The target was large ribosomal subunit protein bL21 from Ferrimicrobium.

Target sequence: MYAVVDVGSKQAKVFEGRTVLVERIHALAGDEVSLRPVLFVDDDRVLARSDELARVTVRGEIVDEVKGTKVIGFRYKSKANERKHFGHRQKYTRVKITSIVAE

Starting nanobody, numbered sequentially along the chain: EVQLQASGGGLVQPGGSLRLSCAASGITVSDYRISWYRQAPGKQREVVATILVDGITFYQDSVEGRFTISRDMAKNTVYLQMNSLKPEDTAVYFCNARPESRISIIYWGQGTQVTVSS

Structure prediction before any mutation:
């Protein structure tokens, strides 16, 4: 049994008891969250239509914040005489999937 | 601060009725998906009834036709009207609220006890 959830710019396959990284949300560790499903699969049962998915609940618990790989930006042509490196690290929220239920 | 207060539980005979209330503050109930859950001793919490932002409702099979979820916008409250109660409906009942968004915080109310016994 698994679901596919929308985690920001992409979708992720999730299972109960496993973690997933999602786009940063402002929440405290231990807060319970819901993740919107786009697919639910349990053996022969496949739910994909919006009216079917309205009965699917994916719940998780906030674990912590994770920084991704540092991205170095360099703009040569659009900033004459400015050659500098700037760093940016994507922030993600780690969520432990606690429940996937289709009612 | 978002708060949900569930109330209206009690002791009732089989075949009787109760109305549970989930009064909300800090949110407008029509902007949220609201669900009633129940948990019997030694069992997992299960969803009983849900009302979506657009007003569509759905129910667990065992309560369909007996229970009705509704909203009162003036009181900012969601109700669960429970009719034809059976001993198997005995549980602590909880409400929750969440936005219909990609990822959302779930707000839970405290439980209210419903006991169906002769």

All structures and outcomes here were computed by a predictive model, and none was measured in an experiment.

The first design combined F58L in the nanobody's CDR2 with S104T and I105V in CDR3, and it ranked far lower than the start. Phe58 had rested against the target's Ala54 and Arg55, Ser104 had paired its backbone with that of target Ser34, and Ile105 had only grazed the surface. The model could not place the variant with confidence, and the drop could not be assigned to any one replacement.

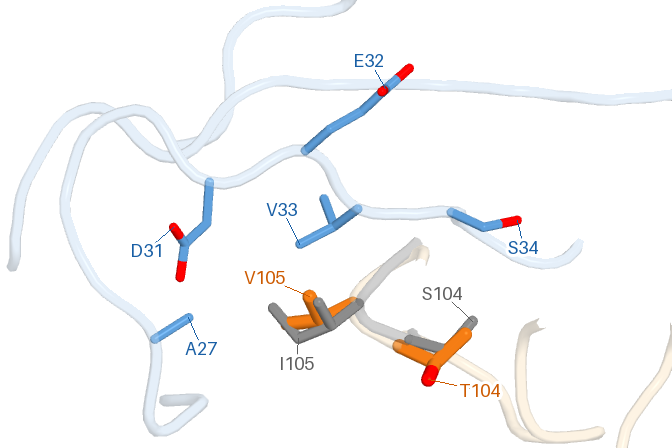
I105V and S104T near target Ala27 and Asp31 to Ser34, with old side chains in gray, new ones in orange and target residues in blue. Dashes in these pictures mark polar contacts in a single prediction; the text follows the consensus of the predictions, so the two can differ.

R102N, also made on the starting nanobody, was far less likely to bind, by the model. Arg102 in CDR3 had lain against the target's Asp6 and Gly8, formed a salt bridge with Glu23 and shared a backbone hydrogen bond with Arg36. No reliable binding arrangement emerged with asparagine, whose short, neutral side chain probably could not cover the same acidic patch.

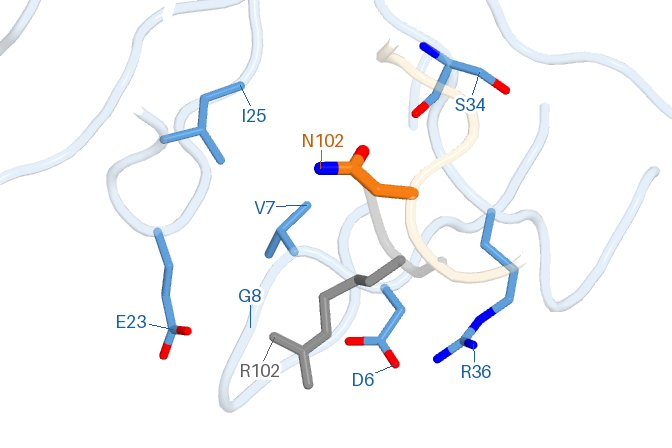
R102N laid onto the earlier design's pose, with target residues including Asp6, Gly8, Glu23 and Arg36.

With S101D in CDR3, the design ranked far below the start. Serine and aspartate both only brushed target Arg36, so the added negative charge gained no salt bridge. Elsewhere, binder Arg98 lost its hydrogen bond and packing with target Ser34, and binder Arg45 came close to the similarly charged target Arg59. The cost may therefore have been indirect, through a shift in how the loop sat.

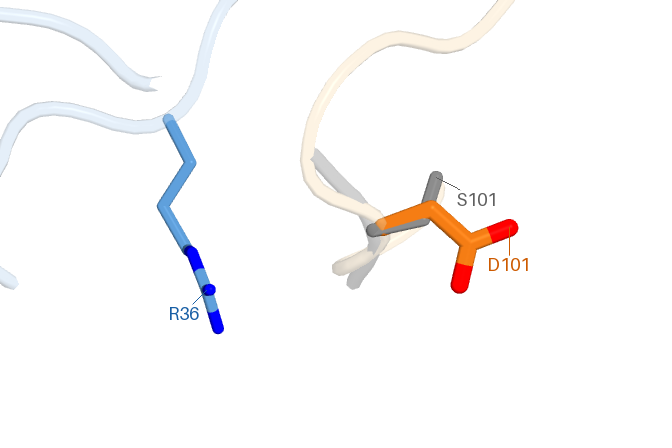
S101D beside target Arg36.

S104K ranked far lower than the starting nanobody. Ser104 had held target Ser34 through a hydrogen bond between backbones, which lysine could in principle also make, yet the model found no convincing complex. Such pairing brings two chains close together, and there may have been too little room for a long, charged side chain.

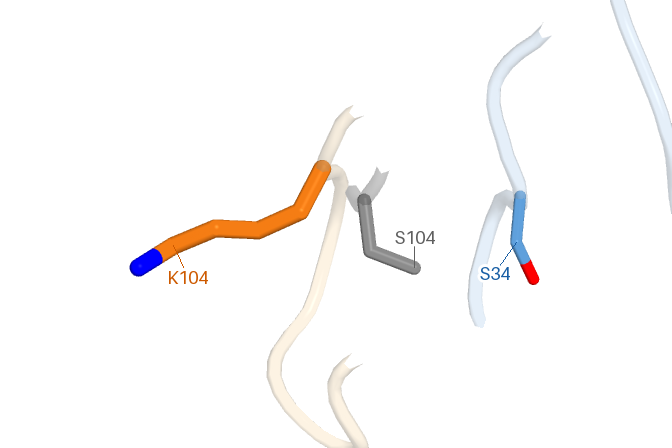
S104K beside target Ser34.

The CDR3 replacement R98F ranked higher and became the running best. Arg98 had both hydrogen-bonded to target Ser34 and packed against it, whereas phenylalanine kept only the packing. A hydrogen bond involving the backbone also appeared between binder Glu100 and target Arg36, although binder Arg45 drew near the positive target Arg59. A fairly rigid, neutral ring may have suited this spot better than a flexible cation.

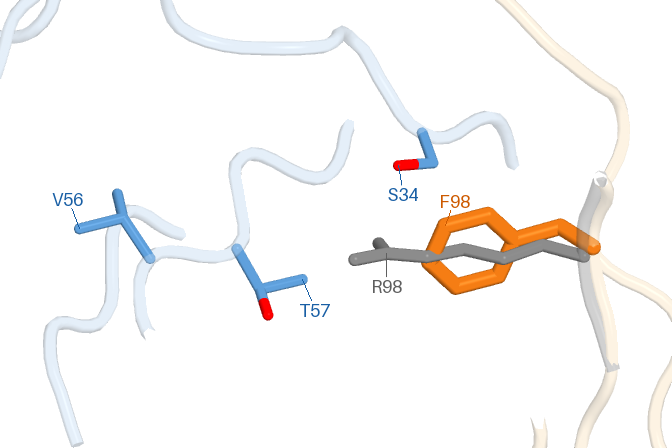
R98F with target Ser34, Val56 and Thr57.

Adding S101E to the R98F design left the ranking about the same, and it was not kept. Glutamate, like serine, made only glancing contact with target Arg36. Opposite charges near one another do not guarantee a useful interaction, especially where both can remain surrounded by water.

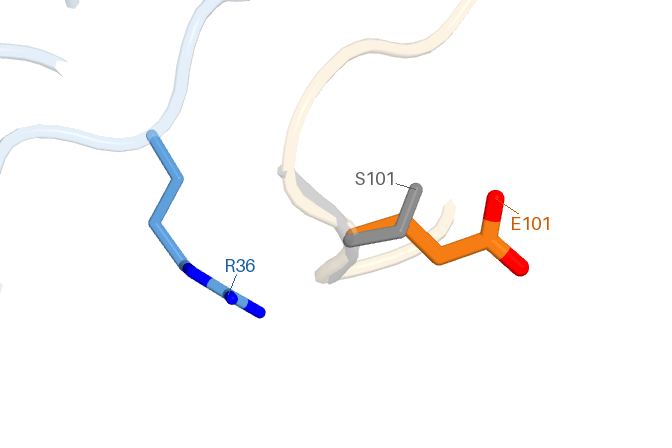
S101E beside target Arg36.

S104G made the nanobody less likely to bind than the running best, by the model. Glycine preserved the backbone hydrogen bond to target Ser34, and binder Phe98 gained contact with target Thr57 and Arg59. However, the binder's Val47, Phe58 and Trp108 lost their packing against the target's Glu103, Ala54 and Glu32, respectively. The more flexible loop may have let the whole nanobody settle differently.

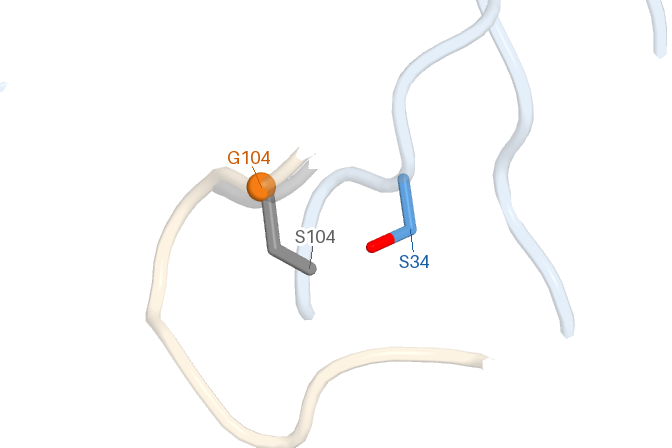
S104G beside target Ser34.

Next came F58D, which ranked far lower than the running best. The binder's Phe58 ring had been lying against the target's Ala54, Arg55 and Glu103, and with aspartate the model no longer settled on a trustworthy pose. The replacement probably removed a broad packing surface while bringing a negative charge close to that glutamate.

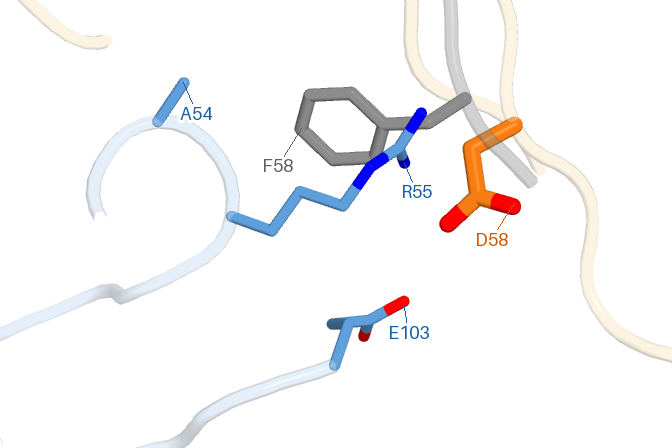
F58D with target Ala54, Arg55 and Glu103.

P99K in CDR3 was more likely to bind, by the model, and joined R98F in the running best. Proline had made no consistent contact with the target, and lysine only skimmed target Ser34, but the neighbouring binder Phe98 gained packing against target Thr57. Releasing proline's constraint on the backbone may have helped that ring sit better, since the lysine itself touched so little.

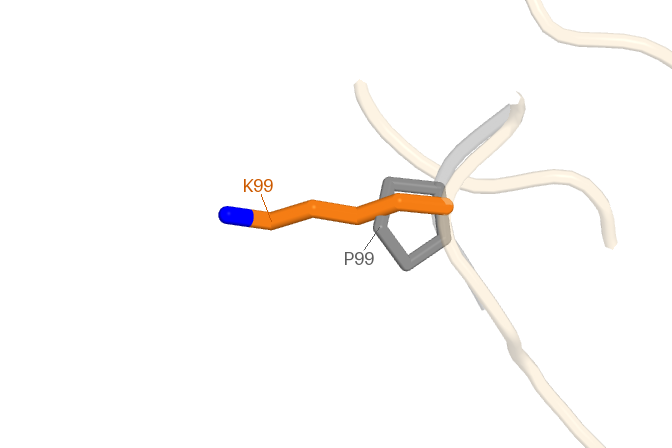
P99K, with no target residue close enough to be drawn.

A design carrying Y59A in CDR2 together with S101E and S104G ranked higher, and all three were carried into the running best. Binder Tyr59 had lightly touched target Arg55, while alanine made no lasting contact, and Glu101 stayed at the fringe of target Arg36. Gly104 retained its backbone pairing with target Ser34 and added further hydrogen bonding to that residue.

On the earlier background, S101E alone had made little difference and S104G alone had ranked lower. The gain could have come from Y59A, from the combination or from the presence of Lys99, and no design separated these possibilities.

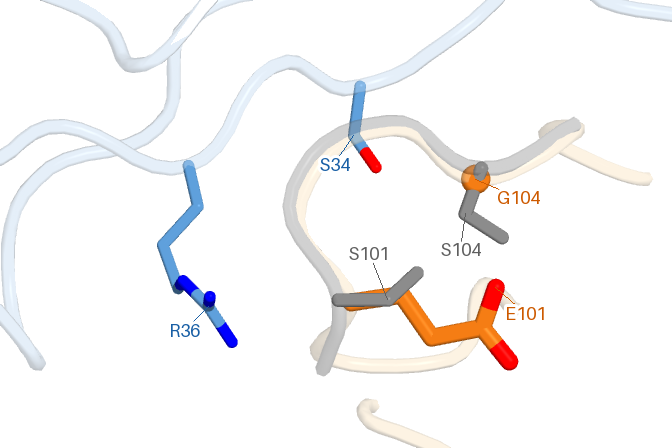
S104G and S101E with target Ser34 and Arg36.

F98G, R102Y and G104L together ranked far below the new running best. Before the change, Phe98 had covered target Ser34 and Thr57, Arg102 had leaned on target Asp6 and Gly8, and Gly104 had hydrogen-bonded to target Ser34. The variant could not be positioned reliably. Losing the ring, reshaping position 102 and crowding position 104 were all plausible causes.

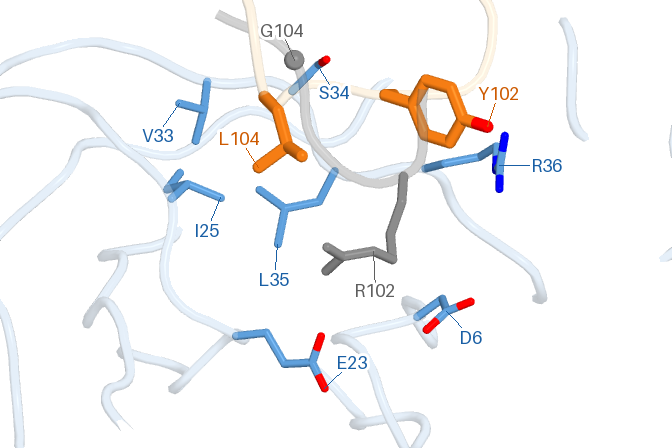
R102Y and G104L laid onto the earlier design's pose, with target residues including Asp6, Glu23, Ser34 and Arg36.

By the model, G104R alone was far less likely to bind than the running best. Glycine's backbone had been bonded closely to target Ser34, and arginine yielded no dependable complex. Together with the earlier lysine result, this suggested that long, positive side chains fitted poorly here, whether through bulk or through repulsion from nearby target arginines.

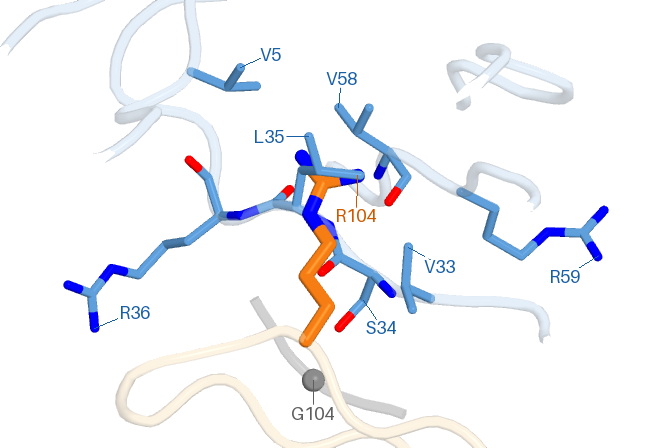
G104R laid onto the earlier design's pose, with target residues including Val33, Ser34, Leu35, Arg36 and Arg59.

In CDR1, R33M sent the design far down the ranking. In the running best, binder Arg33 hydrogen-bonded to the target's Thr57 and to the backbone of Ala54, and formed a salt bridge with target Glu103. The methionine variant had no pose the model trusted. Methionine is also long and flexible, but it lacks the charge and hydrogen bond donors that this site appeared to need.

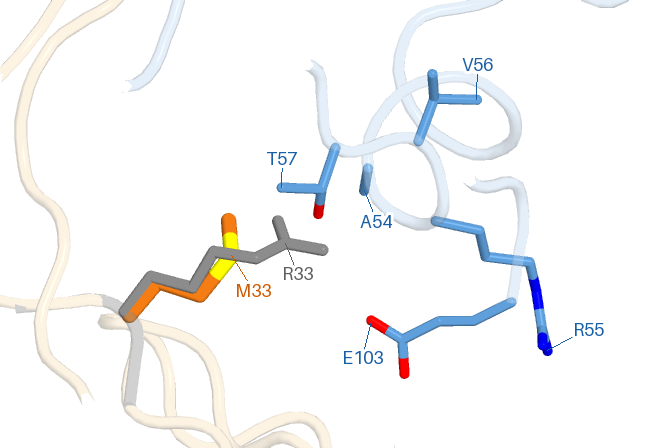
R33M laid onto the earlier design's pose, with target Ala54 to Thr57 and Glu103.

R102K ranked about level with the running best, so arginine stayed. Lysine maintained the packing against target Asp6 and Gly8 and the backbone pairing with target Arg36. It added a hydrogen bond to the backbone of Gly8 but also put its charge near that of Arg36, while binder Ile103 picked up target Leu35. Either long, positive side chain seemed able to serve here.

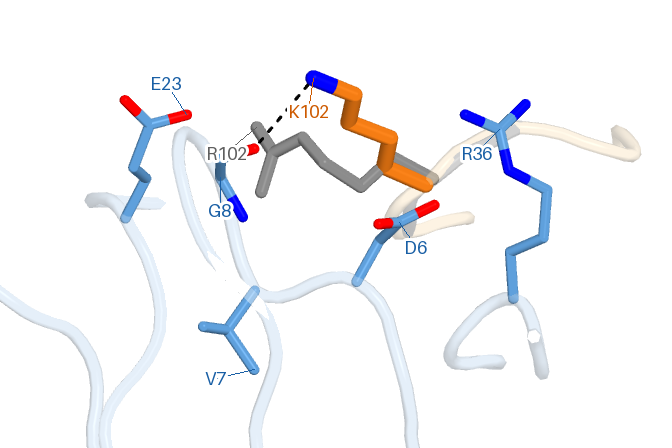
R102K with target Asp6, Val7, Gly8, Glu23 and Arg36.

The combination of F58Y, R102Y and I103L was far less likely to bind than the running best, according to the model. Tyr58 kept target Ala54 and Arg55 but lost Glu103. Tyr102 lay along target Asp6, Val7 and Gly8 and hydrogen-bonded to the backbone of Glu23, while binder Leu103 met the same target Val22, Ile25 and Val33 as isoleucine had.

Elsewhere, binder Arg33 lost its bonds to target Thr57 and Glu103, and binder Thr50 lost its hydrogen bond to that glutamate. These losses may have outweighed the new CDR3 contacts, though this design could not show how much each replacement cost.

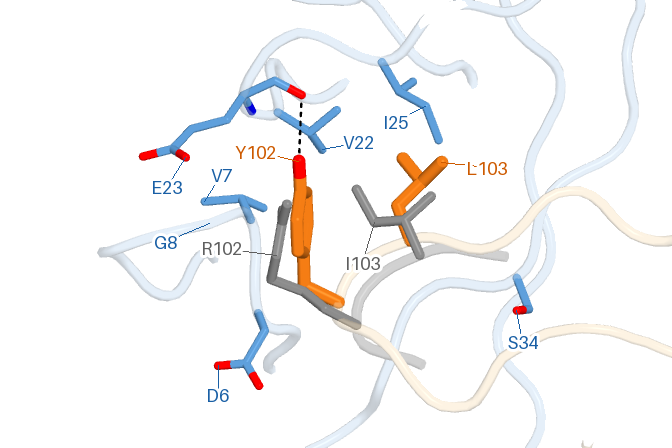
R102Y and I103L with target residues including Asp6, Gly8, Val22, Glu23 and Ile25.

Tried alone, F58Y ranked lower than the running best. Phenylalanine had reached the target's Ala54, Arg55 and Glu103, but tyrosine packed only against Arg55, and the salt bridge from binder Arg33 to target Glu103 disappeared. The added hydroxyl apparently shifted the ring enough to disturb its neighbours.

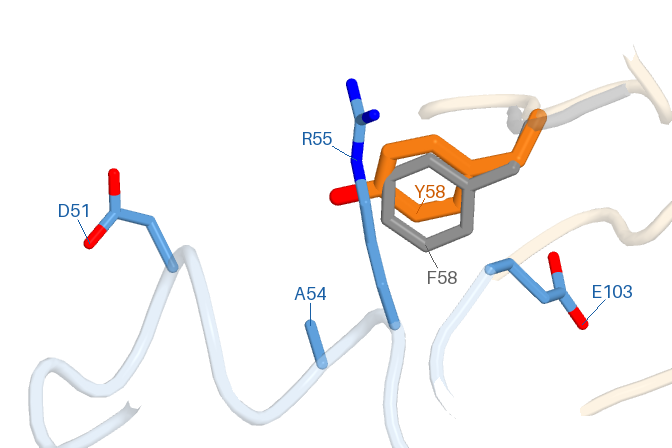
F58Y with target Asp51, Ala54, Arg55 and Glu103.

T50N in CDR2, made with E100T and R102H in CDR3, ranked far lower than the running best. Asn50 still hydrogen-bonded to target Glu103, and position 100 remained only marginally in touch with target Arg36. His102 kept the backbone pairing with Arg36 but gave up the packing against target Asp6 and Gly8. Binder Arg33 also lost target Thr57 and Glu103, and binder Phe58 lost that glutamate too. Separate parts of the interface thus seemed to suffer, with no single replacement identifiable as the cause.

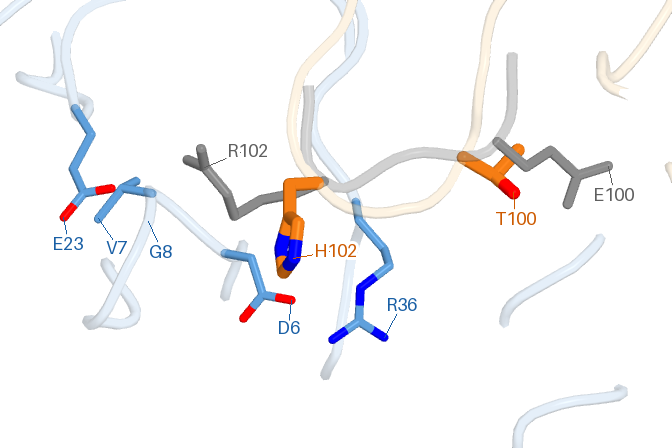
R102H and E100T with target Asp6, Val7, Gly8, Glu23 and Arg36.

With R33Y, the model rated the nanobody far less likely to bind than the running best. Arginine had linked the target's Ala54, Thr57 and Glu103, and tyrosine gave no credible bound arrangement. Tyrosine can donate a hydrogen bond, but its stiff, neutral ring presumably could not stand in for a charged guanidinium group, consistent with the methionine result.

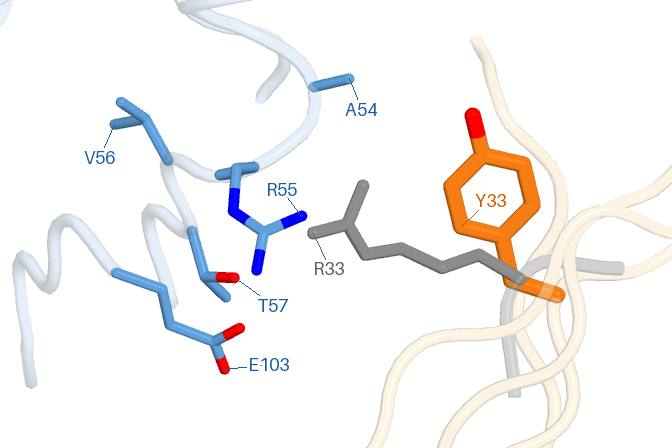
R33Y with target Ala54 to Thr57 and Glu103.

T50K ranked lower than the running best. In place of threonine's hydrogen bond to target Glu103, lysine formed a salt bridge with it and a hydrogen bond to the backbone of target Ala54. Meanwhile, binder Arg33 lost its own salt bridge and its bond to target Thr57, and binder Phe58 lost contact with target Glu103. Lysine probably competed for partners that Arg33 already engaged well.

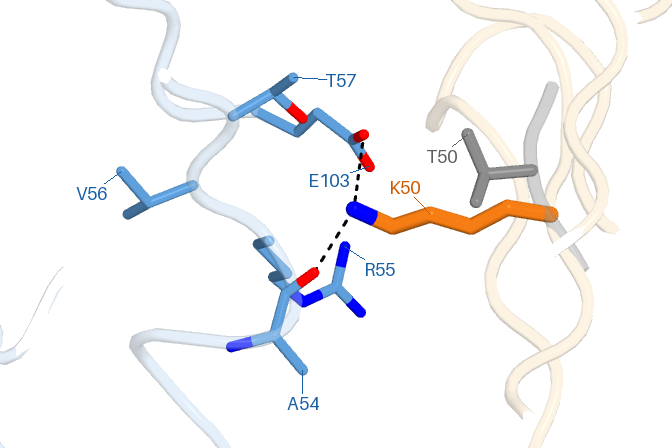
T50K with target Ala54 to Thr57 and Glu103.

The best design overall carried Y59A, R98F, P99K, S101E and S104G. It ranked far higher than the starting nanobody, and its interface was predicted with confidence.

Final sequence: EVQLQASGGGLVQPGGSLRLSCAASGITVSDYRISWYRQAPGKQREVVATILVDGITFAQDSVEGRFTISRDMAKNTVYLQMNSLKPEDTAVYFCNAFKEERIGIIYWGQGTQVTVSS

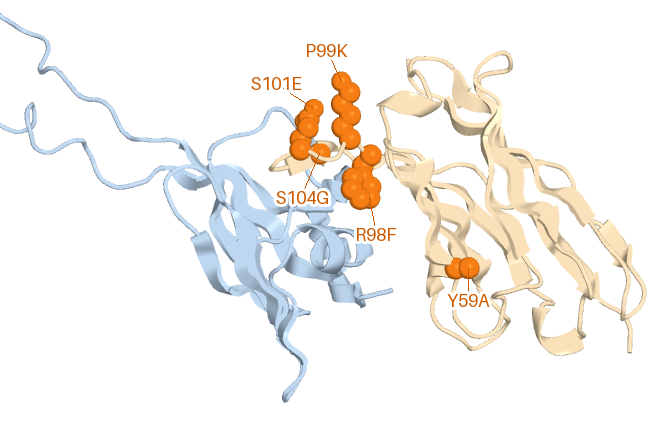
The whole final complex, with the target in pale blue, the binder in pale orange and side chains that differ from the start as orange spheres.

Against this target, the predictions favored a CDR3 whose backbone paired with the target's Glu32, Ser34 and Arg36, through binder positions 106, 104 and 102. They preferred phenylalanine over arginine at 98 and a long, positive residue at 102, either arginine or lysine, to reach target Asp6 and Gly8. Position 104 did best when small, though glycine ranked higher only in combination, and lysine was preferred to proline at 99. Binder Ile103 covered the hydrophobic target Val22, Ile25 and Val33, while binder Ile106 and Trp108 packed around target Glu32, although none of these was varied alone.

Around the target's Ala54, Arg55, Thr57 and Glu103, the model favored arginine at binder position 33 for its charge and hydrogen bonds and phenylalanine at 58 for packing, with binder Thr50 and Val47 alongside. The replacements to avoid, by these predictions, were neutral residues at 33, aspartate or tyrosine at 58, aspartate at 101, asparagine at 102, long positive side chains at 104, and a lysine at 50 that gained a salt bridge as an existing one was lost.